Client: The target is a phage tail lysozyme domain-containing protein from Rhodoblastus: MTELFDVLRELAGKGARLLETTMDNKAYQAAAATIIKFWTARGLTFEQACGLLAQADAESSLNTKAVGDHGLAFGLHQWHAERVDAIRNGCGVDLRESPPLDDQLKAAFWELTHTEKRAWTAIRQAKSAYDAGYAACRFWERPGAPGQCAKRGQKAEYWENYFSRHPVA

The starting minibinder is: MKLKKKFSKNEVVDALAFIKFNLSDEEFEELMDMIIANLEDEDFIETMIQAAESLVKMYPSKKELFAKLKSKLEKRLEEVKKANQ

Predicted starting complex, target first:
């Protein structure tokens, strides 16, 4: 993958800037696999887990150290201050400190099972990766830009297809 | 120019899918047009065509986008074959 991306960057010339967001594919895909394992262990189907993976991917590119929105959004799911405070008080995870992936997933699970139960219900009712990604976007992440939830449904389909060809161990 | 390493269809599928699902359709088309204009390795172009064909089937929501990519690659292959005669 890395050698192929180097070739594509060279062929792209000035367009190589569109490839500047590529992660180390092994680390990115390993994080994706960990996220799938986490959610399936908590009772979600594979398709539903792909829906939640799509949110983390869309929010942070799976970067647990991401700080966005001019310093106001933190971590894997780009949580803002009020939700960060509620999570810290509820389960002890301090998202401002960029804790490890597993801790951030525990924070997401706490939130979905305590302060965001409507989203948890909708995600668990989804019957496809697309629908799970759309529901998690609509009821949990609630991004402001139009069309985002369809894009996150499509990103869930991307991960579903990826792991059907590269099974989670 | 001929590439030093050959890539499998599945490697190209993974790369193109990753790129598309991290760009808008318009950004993806812009990037692919730039890459296609610089493609000279016939074997690599054929592998990219096979990958695009697979992507049409894998991602029905983007089938028209990947079909257009396949068509552009086929046109480029013919151009490169003529240049190599």
């Amino acid at each position: 993958m890395t050698e192929l991306f180097d070739v594509l960057r060279e062929l792209a010339g000035k367009g190589a800037r569109l490839l500047e967001t590529t992660m180390d594919n092994k680390a990115y895909q390993a994080a994706a696999a960990t996220i799938i394992k986490f959610w399936t262990a908590r009772g979600l189907t594979f398709e539903q887990a792909c829906g939640l993976l799509a949110q983390a991917d869309a929010e942070s590119s799976l970067n647990t150290k991401a700080v966005g929105d001019h310093g106001l959004a933190f971590g894997l799911h780009q949580w803002h201050a009020e939700r960060v405070d509620a999570i810290r008080n509820g389960c002890g995870v301090d998202l401002r400190e960029s804790p490890p992936l597993d801790d951030q997933l525990k924070a997401a699970f706490w939130e979905l099972t305590h302060t965001e139960k409507r989203a948890w219900t909708a995600i668990r009712q989804a019957k496809s990766a697309y629908d799970a990604g759309y529901a998690a976007c609509r009821f949990w992440e609630r991004p402001g830009a139009p069309g985002q939830c369809a894009k996150r449904g499509q990103k869930a389909e991307y991960w579903e297809n990826y792991f059907s060809r590269h099974p989670v161990a | 120019m001929k590439l030093k390493k050959k890539f499998s269809k599945n490697e190209v599928v993974d790369a193109l899918a990753f790129i598309k699902f991290n760009l808008s359709d318009e950004e993806f088309e812009e990037l692919m047009d730039m890459i296609i204009a610089n493609l000279e390795d016939e074997d690599f172009i054929e592998t990219m065509i096979q990958a695009a064909e697979s992507l049409v089937k894998m991602y029905p929501s983007k089938k028209e986008l990947f079909a257009k990519l396949k068509s552009k690659l086929e046109k480029r292959l013919e151009e490169v074959k003529k240049a190599n005669q």

Consultant: Every structure here, and every call on whether binding rises, falls or holds, is computed rather than measured.

Client: Binder loop residue F7 rests against target E3, L4 and V7. With F to L at position 7, is binding tightened or loosened?

Consultant: Greatly loosened, by the look of the prediction. No reliable bound structure emerges, so leucine may not fill the space the ring occupies. The starting design remains our reference.

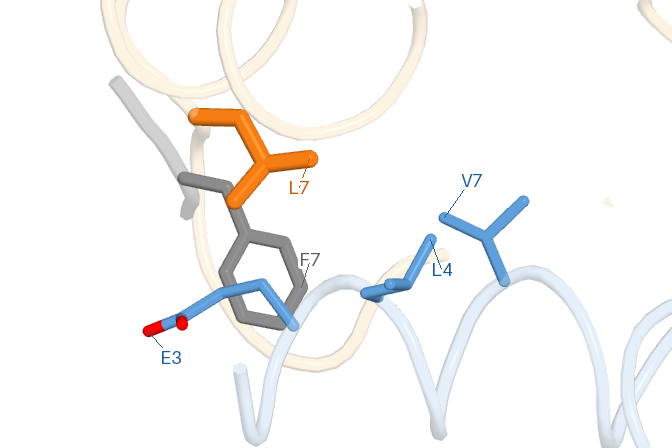
F to L at position 7, with the old side chain gray, the new one orange, and target E3, L4 and V7 blue. These views use one predicted model apiece and draw its polar contacts as dashes; the text counts only contacts that most of the models share.

Client: Binder M34 touches target A12 and G15, while S61 grazes target Q154 and E157. Do M to F at position 34 and S to K at position 61 make a stronger binder or a weaker one?

Consultant: A stronger one, as predicted. F34 adds target K14, while K61 meets target Y130 and forms a salt bridge with E157. The small alanine and glycine may leave room for a flat ring, but either substitution could explain the gain. This mutant becomes the reference.

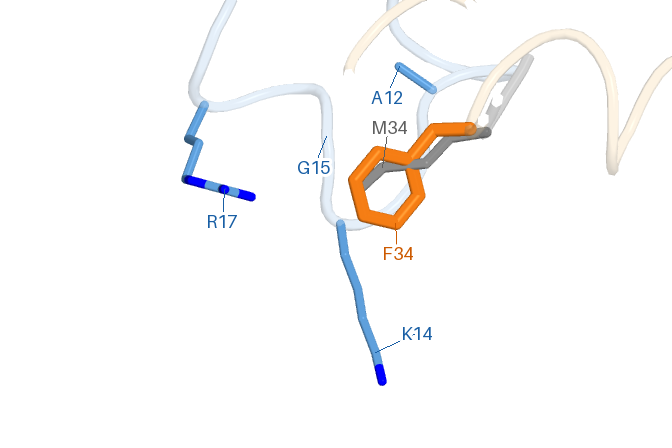
M to F at position 34, beside target A12, K14, G15 and R17.

Client: D14, in the binder's first helix, salt-bridges target R165 and hydrogen-bonds to H166. I'm thinking about D to N at position 14. Worth it?

Consultant: Probably not; binding is predicted to fall sharply. N14 holds no steady contact, suggesting that a similar shape is insufficient without a well-placed negative charge.

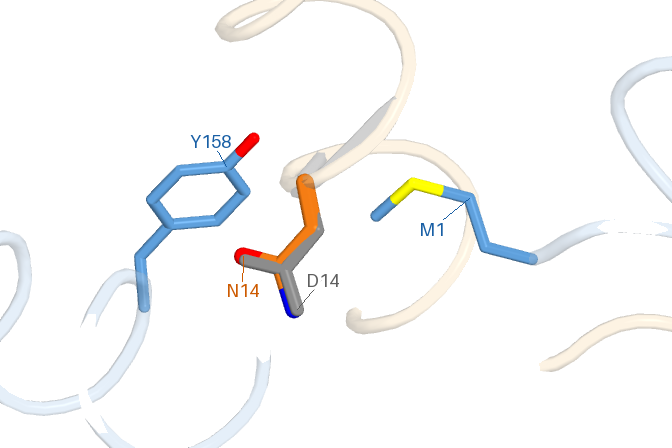
D to N at position 14, with the old binder overlaid on the new pose, near target M1 and Y158.

Client: Binder F18 lies against target F5 and Y28. Is binding better with F to M at position 18?

Consultant: Yes, it is predicted to be better. M18 keeps both contacts and adds target T22 and M23, perhaps because a flexible chain fits here better than a rigid ring. The reference now includes M18.

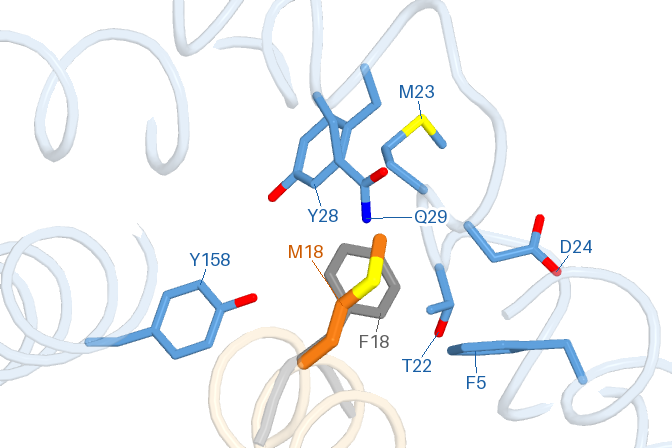
F to M at position 18, among target F5, T22, M23 and Y28.

Client: Binder K5 salt-bridges target E3, and M58, in the third helix, brushes target N161 and R165. With only K to Q at position 5 and M to E at position 58, would binding remain the same?

Consultant: No, it is expected to decrease. Q5 touches E3 without the charge pairing, while E58 gains a backbone hydrogen bond with N161 and a salt bridge with R165. These contacts don't reveal which substitution costs binding.

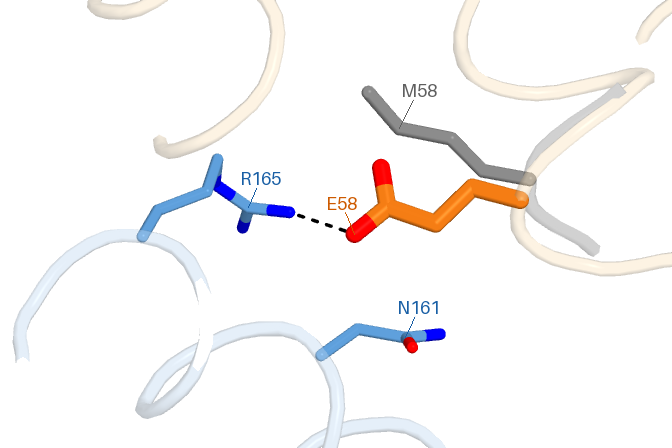
M to E at position 58, beside target N161 and R165.

Client: Binder A15 touches target L4 and F5; binder E64 has no steady contact. What's the verdict on A to N at position 15, M to E at position 58 and E to D at position 64?

Consultant: Unfavorable: weaker predicted binding. N15 trades F5 for a hydrogen bond to target T2, E58 again pairs with target R165, and D64 stays unengaged. Suspicion falls on the recurring E58, though it isn't isolated here.

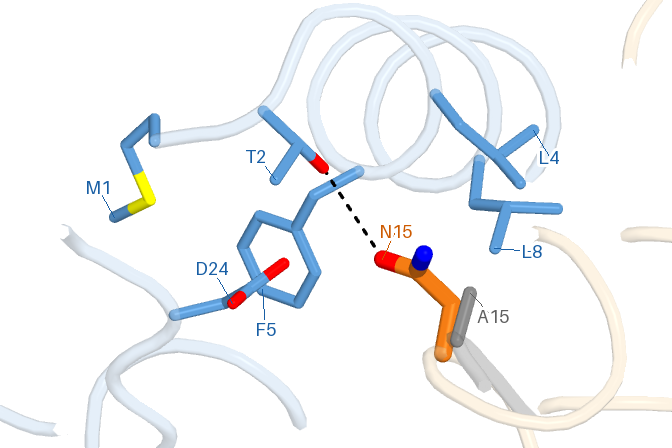
A to N at position 15, near target T2, L4 and F5.

Client: Binder K57 makes no lasting contact. With K to E at position 57, plus K to Q at position 5 and M to E at position 58, is binding tightened or loosened?

Consultant: Loosened, going by the prediction. E57 finds no partner, Q5 only grazes target E3, and E58 still pairs with target R165. The extra negative charge apparently offers no rescue.

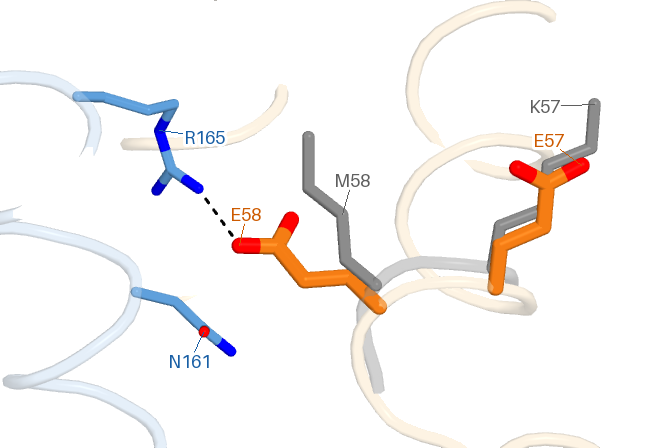
M to E at position 58 and K to E at position 57, with target N161 and R165.

Client: Binder F7 and M18 have the contacts described, and F21 touches target Y158 and makes a backbone hydrogen bond with K155. Do F to Y at position 7, M to Y at position 18 and F to I at position 21 give a stronger or weaker binder?

Consultant: A far weaker one, as modelled, with no dependable pose. Tyrosine hydroxyls may suit these greasy sites poorly, but any of the three could be responsible.

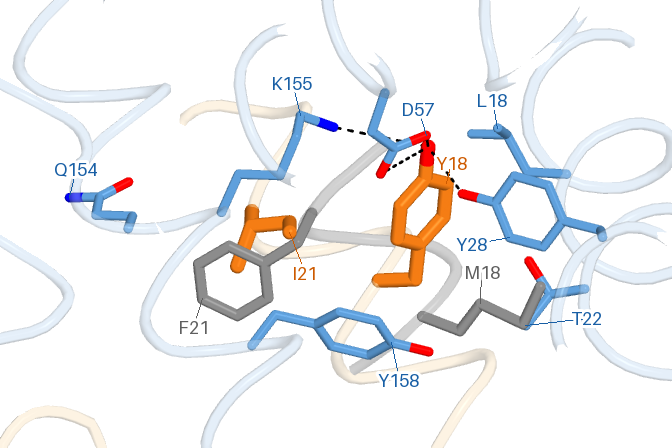
M to Y at position 18 and F to I at position 21, near target Y28, K155 and Y158.

Client: Binder A37, in the second helix, has no steady contact. Is A to E at position 37 worth trying with M to E at position 58?

Consultant: Probably not; a steep fall is predicted. E37 engages nothing, and E58 bonds with target N161 and R165, so the contacts leave the drop unexplained.

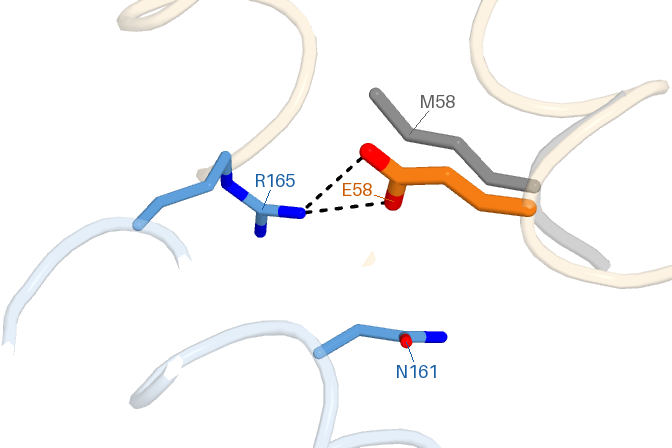
M to E at position 58, alongside target N161 and R165.

Client: Back to binder K5 and its salt bridge with target E3. Is binding better with K to Q at position 5 alone?

Consultant: No, it is predicted to be about the same. Q5 still rests against E3, so that salt bridge seems dispensable. The reference is unchanged.

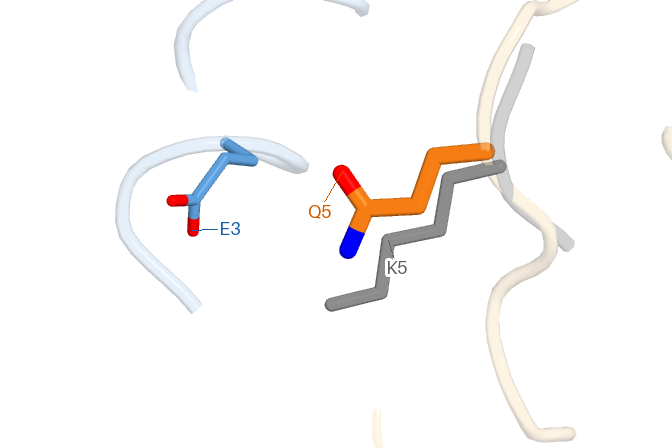
K to Q at position 5, beside target E3.

Client: And binder M58, which only skims target N161 and R165? If M to E at position 58 were the only difference, would binding remain the same?

Consultant: No, computed binding drops greatly. E58 salt-bridges R165, while binder M18 loses target Y28. Stripping water from glutamate may cost more than the bridge repays, or methionine may support the binder's fold. E58 probably burdens the earlier mutants too, though why some suffer less is unclear.

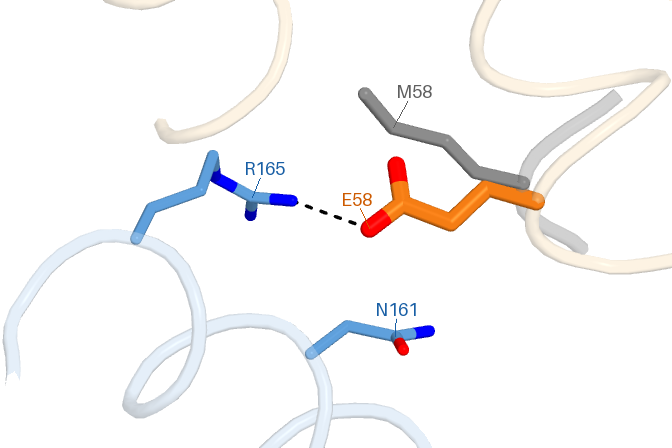
M to E at position 58, with target N161 and R165.

Client: Binder E11 brushes target M1 and L4; binder N38 touches target L11 and hydrogen-bonds to its backbone. What's the verdict on E to M at position 11 with N to L at position 38?

Consultant: Unfavorable: much weaker predicted binding, and no trustworthy complex. Leucine's side chain cannot make that hydrogen bond, a plausible cause, although binder M11 may contribute.

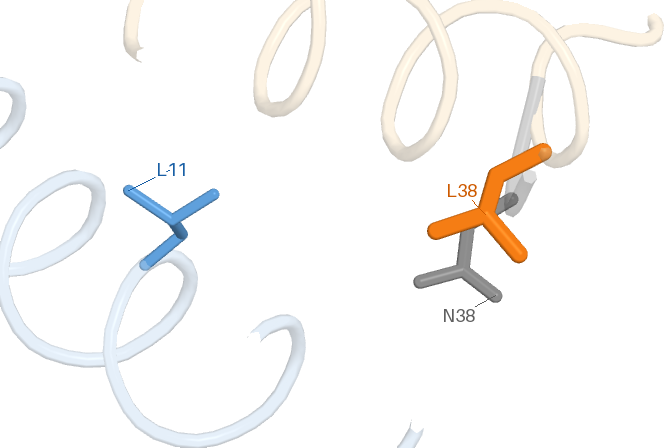
N to L at position 38, beside target L11.

Client: Binder K5 still pairs with target E3, A15 touches target L4 and F5, and K62 grazes target Q154. With K to Q at position 5, A to N at position 15 and K to Q at position 62, is binding tightened or loosened?

Consultant: Tightened, according to the prediction. Q5 hydrogen-bonds to the backbone of target T2, N15 keeps L4, and Q62 hydrogen-bonds to Q154. The new bonds may help, but no single substitution earns the credit. All three enter the reference.

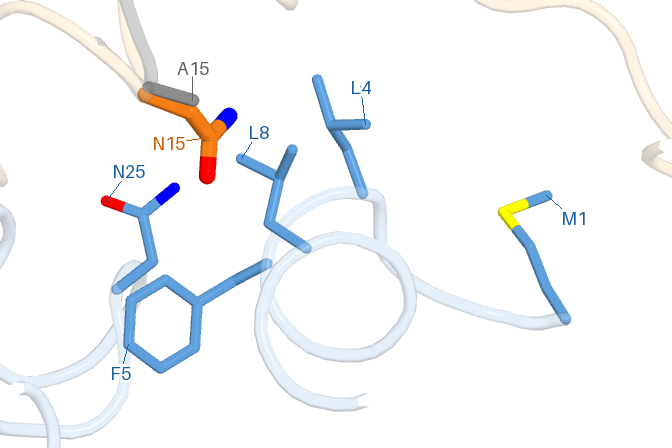
A to N at position 15, among target M1, L4, F5, L8 and N25.

Client: Binder loop residue L39 leans on target L11. Does L to M at position 39 make a stronger binder or a weaker one?

Consultant: Neither; predicted binding is equivalent. M39 hardly reaches L11, but binder F44 picks up that contact, possibly compensating. The reference keeps L39.

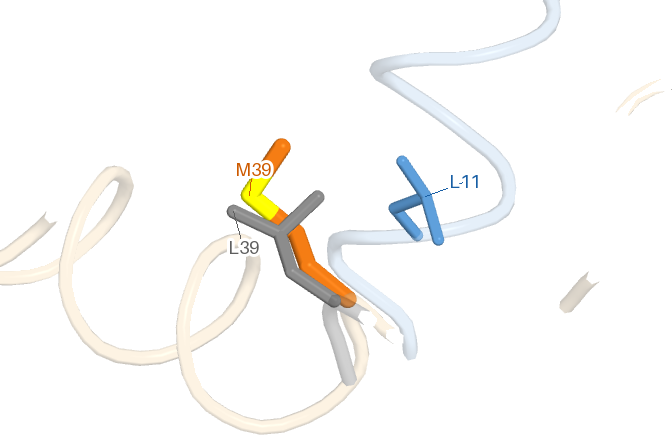
L to M at position 39, beside target L11.

Client: Binder D14 holds target R165 and H166, and F34 covers target A12, K14 and G15. I'm considering D to L at position 14 with F to W at position 34. Worth it?

Consultant: Probably not; predicted binding plunges, leaving no convincing pose. Losing aspartate's charge is a likely cause, given the asparagine mutant, so tryptophan can't be judged separately.

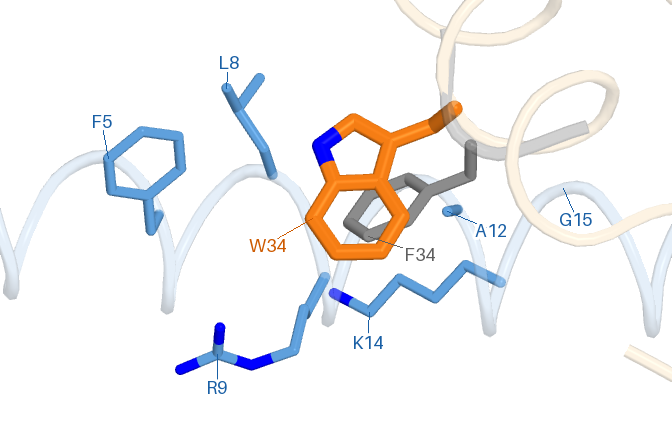
F to W at position 34, near target L8, A12, K14 and G15.

Client: For those same target partners, R165 and H166, is binding better with D to E at position 14?

Consultant: No, it is predicted to be worse. E14 keeps both, but binder Q5 loses its bond to target T2. The longer side chain may nudge the binder out of position.

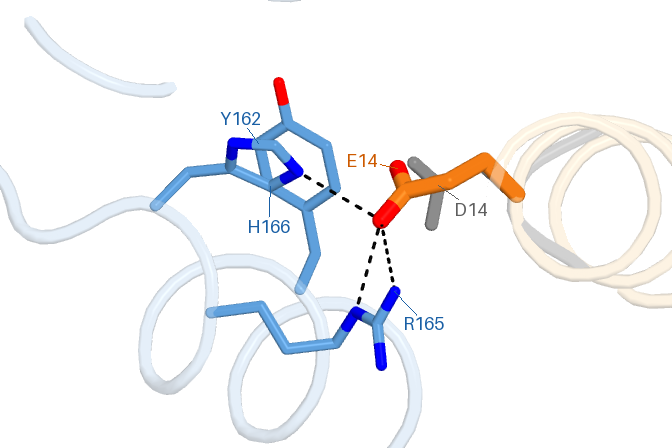
D to E at position 14, with target Y162, R165 and H166.

Client: Binder M1 touches target E10 and L11, F7 touches target L4 and V7, and A17 touches target Y158. With just M to H at position 1, F to I at position 7 and A to I at position 17, would binding remain the same?

Consultant: No, a large decrease is expected, with no reliable bound arrangement. That fits a need for phenylalanine at position 7, though the other substitutions may also hurt.

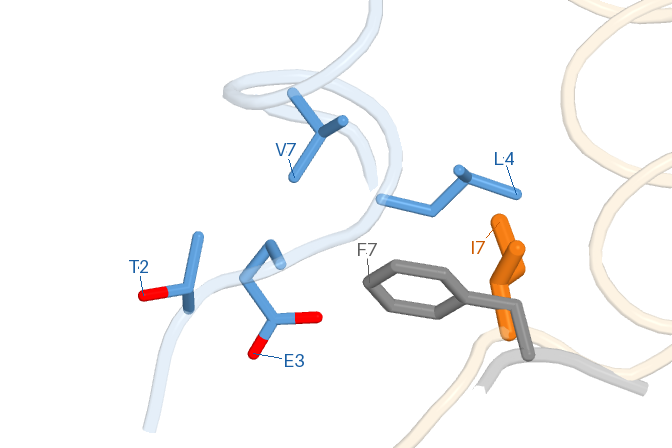
F to I at position 7, with the mutant overlaid on the earlier design's pose, near target T2, E3, L4 and V7.

Client: Binder V12 contacts target L4, and A17 sits against target Y158. What's the verdict on V to L at position 12 with A to E at position 17?

Consultant: Unfavorable: far weaker computed binding. L12 loses L4, while E17 keeps Y158 and salt-bridges target R165. The binder shifts, its M1 disengages, and its Q5 loses the bond to target T2. Larger side chains may not fit here.

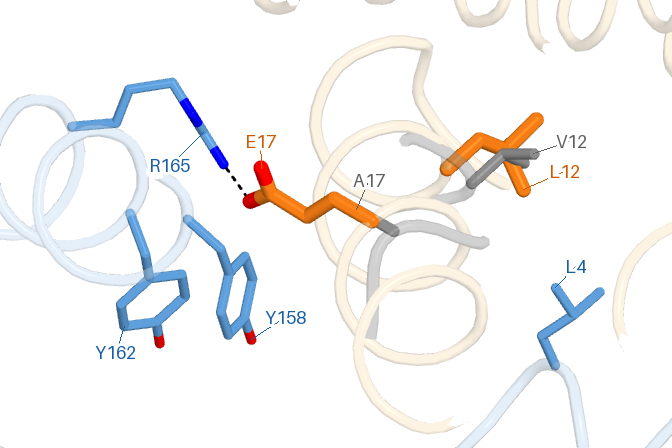
A to E at position 17 and V to L at position 12, with target L4, Y158, Y162 and R165.

Client: Which design comes out best?

Consultant: The one carrying Q5, N15, M18, F34, K61 and Q62, predicted to bind far better than the start: MKLKQKFSKNEVVDNLAMIKFNLSDEEFEELMDFIIANLEDEDFIETMIQAAESLVKMYPKQKELFAKLKSKLEKRLEEVKKANQ

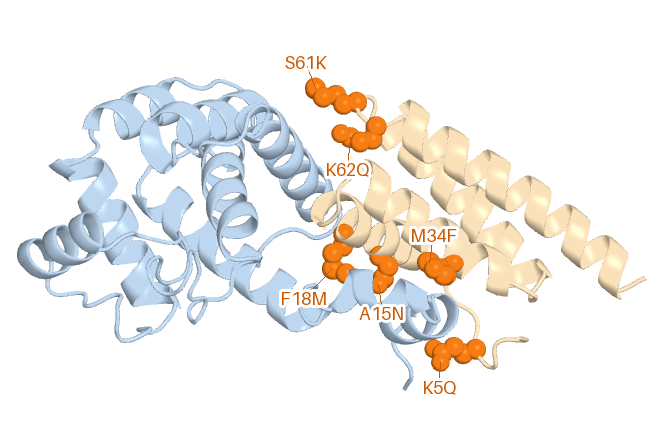
The final complex, with the target pale blue, the binder pale orange, and side chains that differ from the start as orange spheres.

Client: So what does this target want from a binder?

Consultant: The predictions favor phenylalanine at binder position 7 against target L4 and V7, a short acid at 14 for target R165 and H166, and flexible methionine at 18 against target F5 and Y28. Less certainly, since the evidence comes from combined substitutions, they favor phenylalanine at 34 over target A12 and G15, asparagine at 38 for the backbone of target L11, lysine at 61 for target E157, amides at 5, 15 and 62, and small residues at 12 and 17.

They argue against swapping the ring at 7 for leucine, neutralizing or lengthening the acid at 14, and placing glutamate at 58, where predicted binding falls despite a new salt bridge.